The starting design was an antibody Fv set against the phosphocarrier protein HPr from Spirochaetota. Its third light-chain loop and third heavy-chain loop converged on a short, largely hydrophobic helix of the target, while neighbouring loops reached the polar rim.

Target sequence: MKIELTVINKSGLHAKPASLIVETASRFKNTKINIIKNSSTINAKSILGILSLEANQGTSLVFEANGREENEALQALKNLFDLHFGELPGGKP

Starting design: VH: EVQLLESGGGLVQPGGSLRLSCAASGFTLSNSMMSWVRQAPGKGLEWVSAILSDRDNTYYADSVKGRFTISRDNSKNTLYLQMNSLRDEDTAVYYCAKFEILGGSVFFGDWGQGTLVTVSS VL: DIQMTQSPSSLSASVGDRVTITCQASQDIDDLLNWYQQRPGKAPKLLIFEATSLHTGVPSRFSGSGSGTDFTFTISSLQPEDIATYYCQQIQMLPLTFGQGTKLEIK

Every structure and binding outcome described here was computed, not measured. Numbering is sequential along each chain; binder residues are marked VH or VL, and unmarked residues belong to the target.

At the centre, Leu48 lay against VH Phe99, VH Val106, VL Leu94 and VL Leu96. VL Asp28 and VL Asp30 formed salt bridges with Lys29 and Lys45, and CDR-H2 met Leu51 and Glu54. This design served as the initial reference.

The first mutant, with methionine in place of VL Ile91 and aspartate in place of VL Gln92, was predicted to impair binding. The methionine kept the backbone hydrogen bond to Ser46 and added packing on Leu48. The shorter aspartate held its backbone link to Ile47 but lost glutamine's contacts with Val22 and Ser26. Placing a charge near this hydrophobic patch may have been costly, though neither change was tested alone.

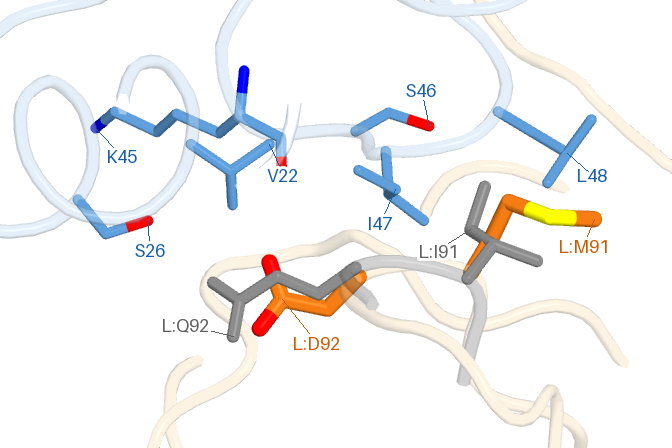
Aspartate in place of VL Gln92 and methionine in place of VL Ile91, near Val22, Ser26, Ser46, Ile47 and Leu48, with old side chains gray, new ones orange and target residues blue. Here and below, any dashes link polar atoms that lie close in one sampled model; the text counts only contacts that most of the models share.

Asparagine in place of VL Gln92 left predicted binding about the same. It too gave up Val22 and Ser26, but kept the Ile47 link and hydrogen-bonded to the backbone of Lys45. Glutamine's longer reach therefore seemed dispensable, at least with a neutral amide in its place.

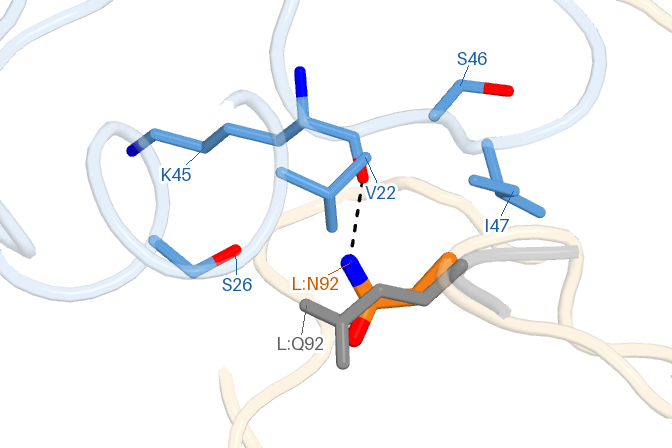
Asparagine in place of VL Gln92, with Val22, Ser26, Lys45 and Ile47.

Methionine in place of VH Asp54, together with histidine in place of VL Leu32, was predicted to impair binding severely. The aspartate had sat beside Glu54, and the leucine had rested on Lys45 and Ser46. The mutant could not be placed reliably on the target, so there were no new contacts to explain the loss.

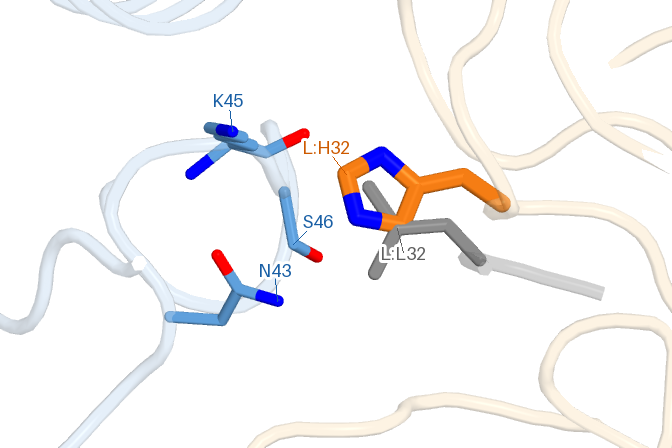
Histidine in place of VL Leu32, with Asn43, Lys45 and Ser46.

A mutant with histidine in place of VH Asp54 and valine in place of VL Leu96 was predicted to improve binding. Histidine made only glancing contact with Glu54, but it removed a negative charge from beside that carboxylate, while the smaller valine still packed on Leu48. Relief of repulsion was a plausible reason, although the changes were not separated. This mutant became the reference.

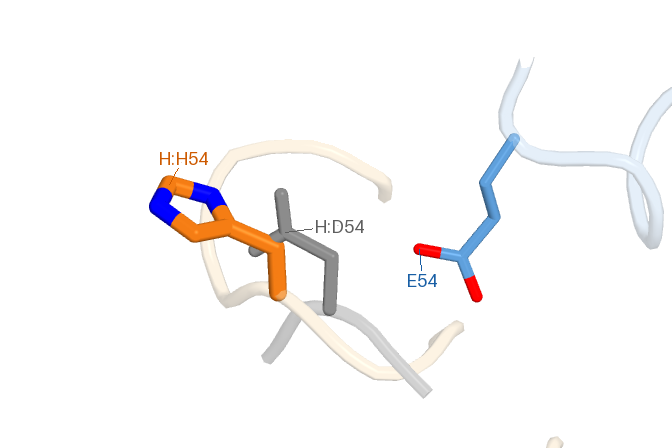
Histidine in place of VH Asp54, with Glu54.

Threonine in place of VH Ile101 and asparagine in place of VL Leu32 were predicted to impair binding greatly. The VH position hardly met the target with either side chain. In CDR-L1, asparagine traded leucine's packing on Asn43 and Lys45 for hydrogen bonds. Such bonds must repay the cost of shedding water, and these may not have done so.

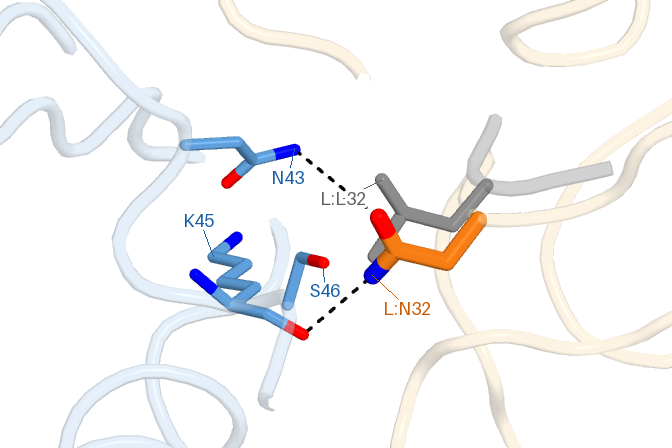
Asparagine in place of VL Leu32, with Asn43, Lys45 and Ser46.

Aspartate in place of VH Ile101, paired with asparagine in place of VL Met93, was also predicted to impair binding greatly. The aspartate only grazed Thr41 and Ile42, and the asparagine lost methionine's packing on Val22. Lost hydrophobic cover could have been responsible, but so could a disturbance of CDR-H3.

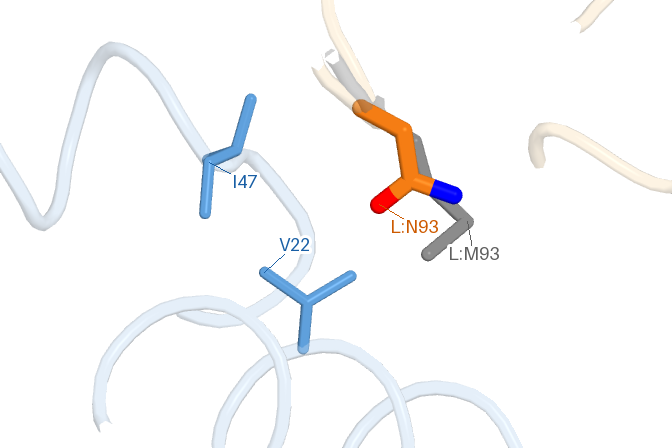
Asparagine in place of VL Met93, with Val22 and Ile47.

On its own, glutamine in place of VL Ile91 was predicted to improve binding. Isoleucine had bonded to Ser46 through its backbone and, in the reference, packed on Leu48. Glutamine gave up that packing but settled against Ser46 and added a side-chain hydrogen bond, suggesting that the serine favored a polar partner. The change was carried into the new reference.

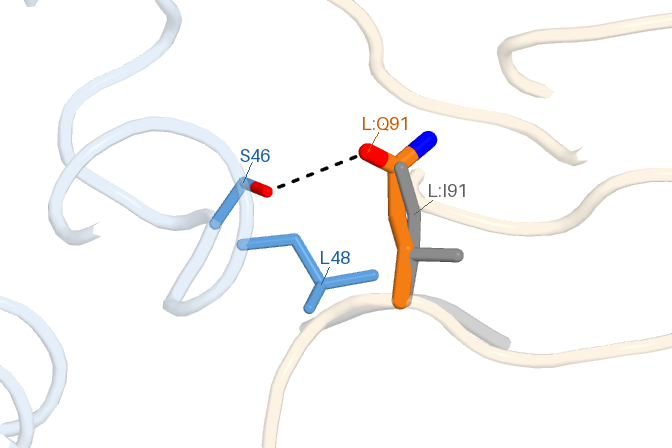
Glutamine in place of VL Ile91, with Ser46 and Leu48.

Leucine in place of VH Phe99 made little difference to predicted binding. The ring had packed on Leu48, whereas leucine made no lasting target contact. Other side chains around Leu48 apparently sufficed.

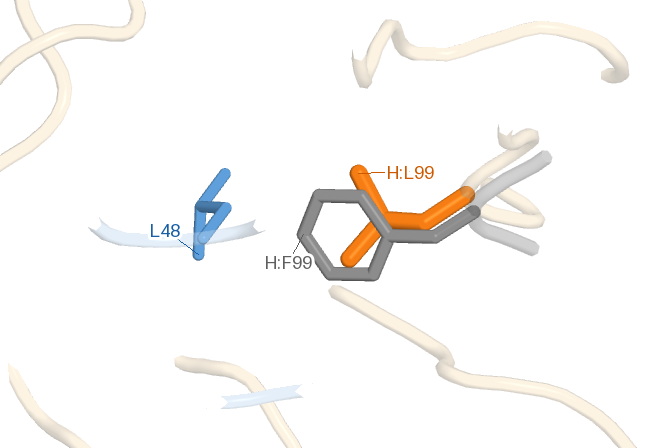
Leucine in place of VH Phe99, with Leu48.

Tyrosine in place of VH Phe99 was likewise neutral in the prediction. Its ring still lay on Leu48, and its hydroxyl found no target partner. The reference kept phenylalanine.

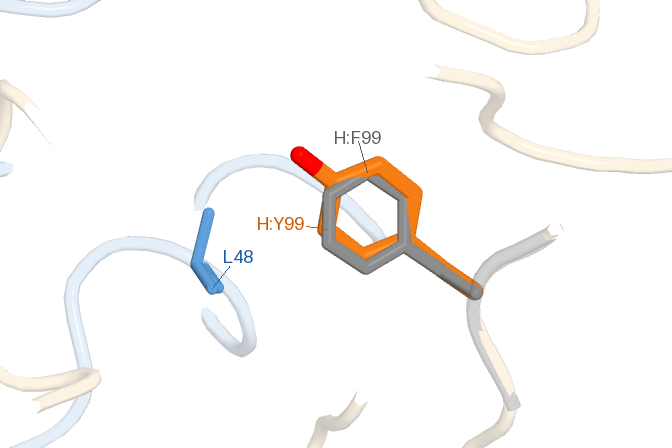
Tyrosine in place of VH Phe99, with Leu48.

Serine in place of VH Val106 and valine in place of VL Leu94 were together predicted to impair binding. Serine exchanged packing on Leu48 for a hydrogen bond to Ser46, while the shorter VL side chain stayed on Ile47. Thinner cover over the hydrophobic centre was a likely cost, to which either change could have contributed.

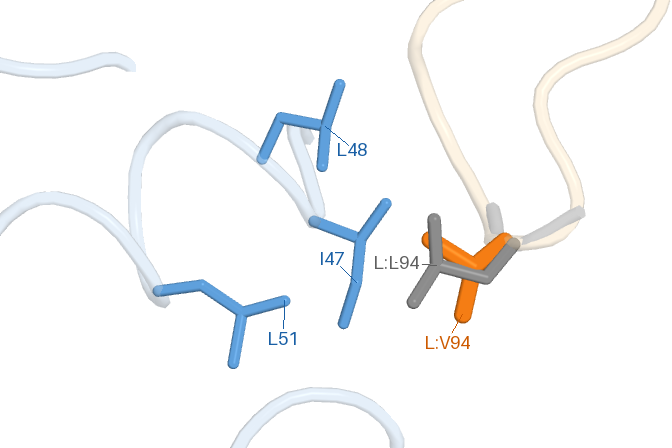
Valine in place of VL Leu94, with Ile47, Leu48 and Leu51.

With tyrosine in place of VL Asp30 and histidine in place of VL Met93, the mutant was predicted to impair binding sharply. Tyrosine gained contacts with Ser26 but could not keep the salt bridge to Lys45. Histidine lost methionine's packing on Ser19 and Val22, perhaps because a rigid polar ring fitted that helix less well than a flexible chain.

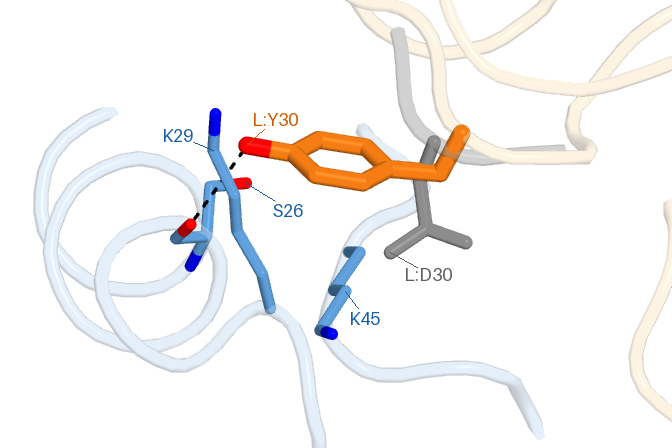
Tyrosine in place of VL Asp30, with Ser26, Lys29 and Lys45.

Serine in place of VL Asp30 and threonine in place of VL Asp31 left predicted binding essentially unchanged. The Lys45 salt bridge disappeared again, as did a faint contact with Asn43, while VL Glu50 gained a hydrogen bond to Asn43. Losing that bridge thus seemed insufficient to explain the preceding result, which pointed instead to tyrosine's bulk or the missing methionine.

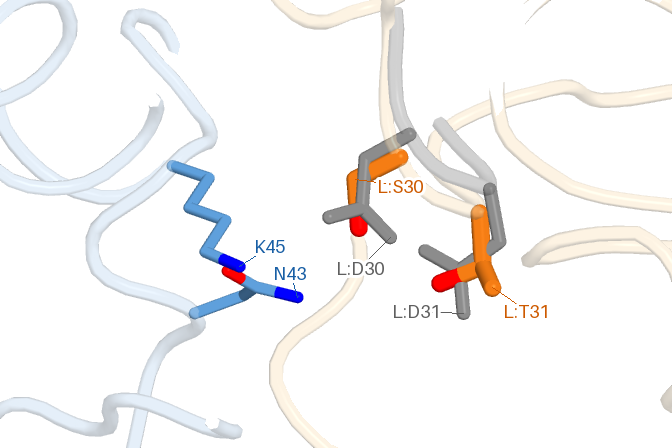
Serine in place of VL Asp30 and threonine in place of VL Asp31, with Asn43 and Lys45.

Alanine in place of VH Ser53, combined with valine in place of VL Leu32, was predicted to improve binding. Alanine lost serine's side-chain hydrogen bond to Glu54 but kept the backbone one. Valine let go of Asn43 and stayed on Lys45 and Ser46. Nearby, VL Gln91 gained packing on Leu48 while losing its backbone bond to Ser46, and VL Met93 reached Glu23. Smaller side chains may have let the loops settle better, though the credit could not be divided. Both changes entered the reference.

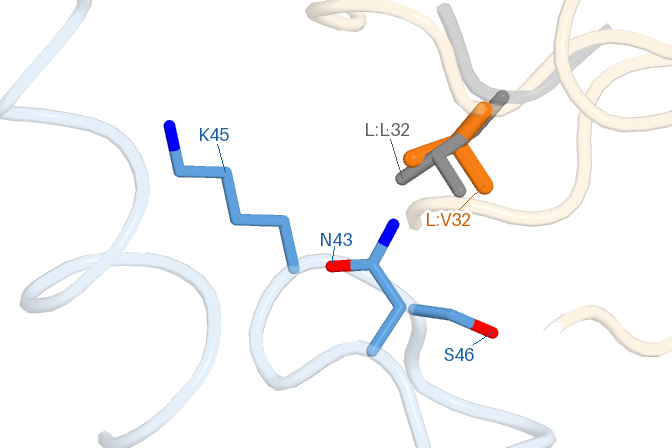
Valine in place of VL Leu32, with Asn43, Lys45 and Ser46.

Leucine in place of VH Arg55 and glutamate in place of VL Gln91 had no clear effect on predicted binding. Leucine lost arginine's hydrogen bond to Asn56 but retained the backbone bond and packing at Glu54. Glutamate reproduced glutamine's contacts with Ser46, Ile47 and Leu48.

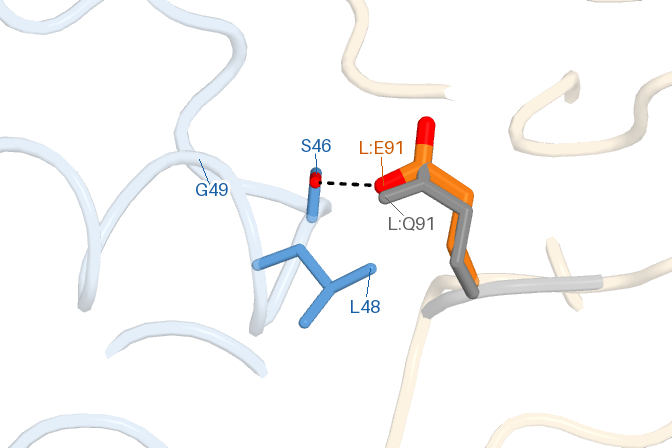
Glutamate in place of VL Gln91, with Ser46, Leu48 and Gly49.

Glutamate in place of VL Gln91, taken alone, also left predicted binding much as it was. The same contacts persisted, suggesting that length and hydrogen bonding mattered more here than charge. By comparison with the preceding mutant, the VH Arg55 side chain appeared to add little. The reference stood.

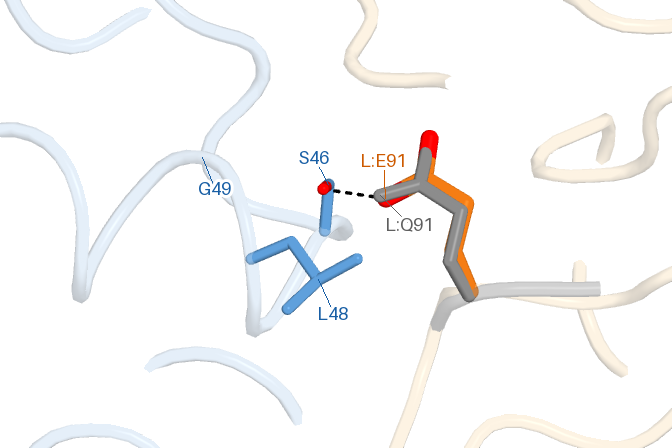
Glutamate in place of VL Gln91, with Ser46, Leu48 and Gly49.

Leucine in place of VH Gly104 and methionine in place of VH Val106 were predicted to impair binding heavily. Leucine packed on Asn34 and Thr41, but glycine's backbone hydrogen bond with Asn43 was lost. Methionine kept Leu48 and reached Ser52, while VL Gln91 held Ser46 through its backbone instead of its side chain. The added bulk may have pushed CDR-H3 out of register with the target strand.

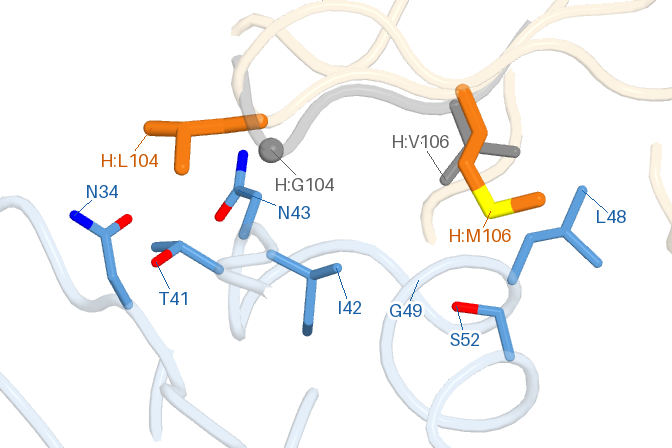
Leucine in place of VH Gly104 and methionine in place of VH Val106, with Asn34, Thr41, Asn43, Leu48 and Ser52.

The best design overall carried VH Ala53, VH His54, VL Val32, VL Gln91 and VL Val96. It was predicted to improve binding greatly over the start, with a confidently modelled interface in which VH His54 hydrogen-bonded to Glu54.

Final design: VH: EVQLLESGGGLVQPGGSLRLSCAASGFTLSNSMMSWVRQAPGKGLEWVSAILAHRDNTYYADSVKGRFTISRDNSKNTLYLQMNSLRDEDTAVYYCAKFEILGGSVFFGDWGQGTLVTVSS VL: DIQMTQSPSSLSASVGDRVTITCQASQDIDDVLNWYQQRPGKAPKLLIFEATSLHTGVPSRFSGSGSGTDFTFTISSLQPEDIATYYCQQQQMLPVTFGQGTKLEIK

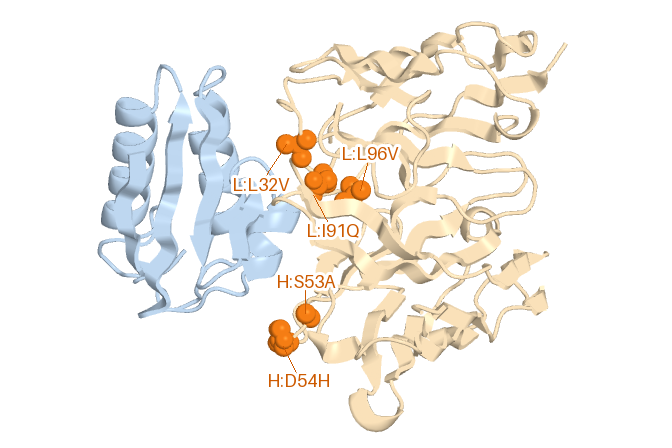
The whole final complex, with the target pale blue, the binder pale orange and side chains that differ from the start as orange spheres.

Taken together, the predictions favored modest hydrophobic side chains around Ile47 and Leu48, supplied by VH Val106, VL Leu94 and VL Val96, with some freedom at VH position 99. The best-isolated preference was for glutamine or glutamate at VL position 91 to hydrogen-bond with Ser46. Paired changes suggested a small nonpolar residue at VL position 32 against Lys45 and Ser46, methionine at VL position 93 over Val22, and alanine and histidine at VH positions 53 and 54 beside Glu54. Backbone bonds from VH Gly104 to Asn43, VL Gln92 to Ile47 and CDR-H2 to Glu54 appeared worth preserving, whereas the Lys45 salt bridge was expendable. The features to avoid, also inferred from paired changes, were an acid facing Glu54 or at VL position 92, polar replacements at VL positions 32 and 93 or VH positions 101 and 106, and added bulk at VL position 30 or the tip of CDR-H3.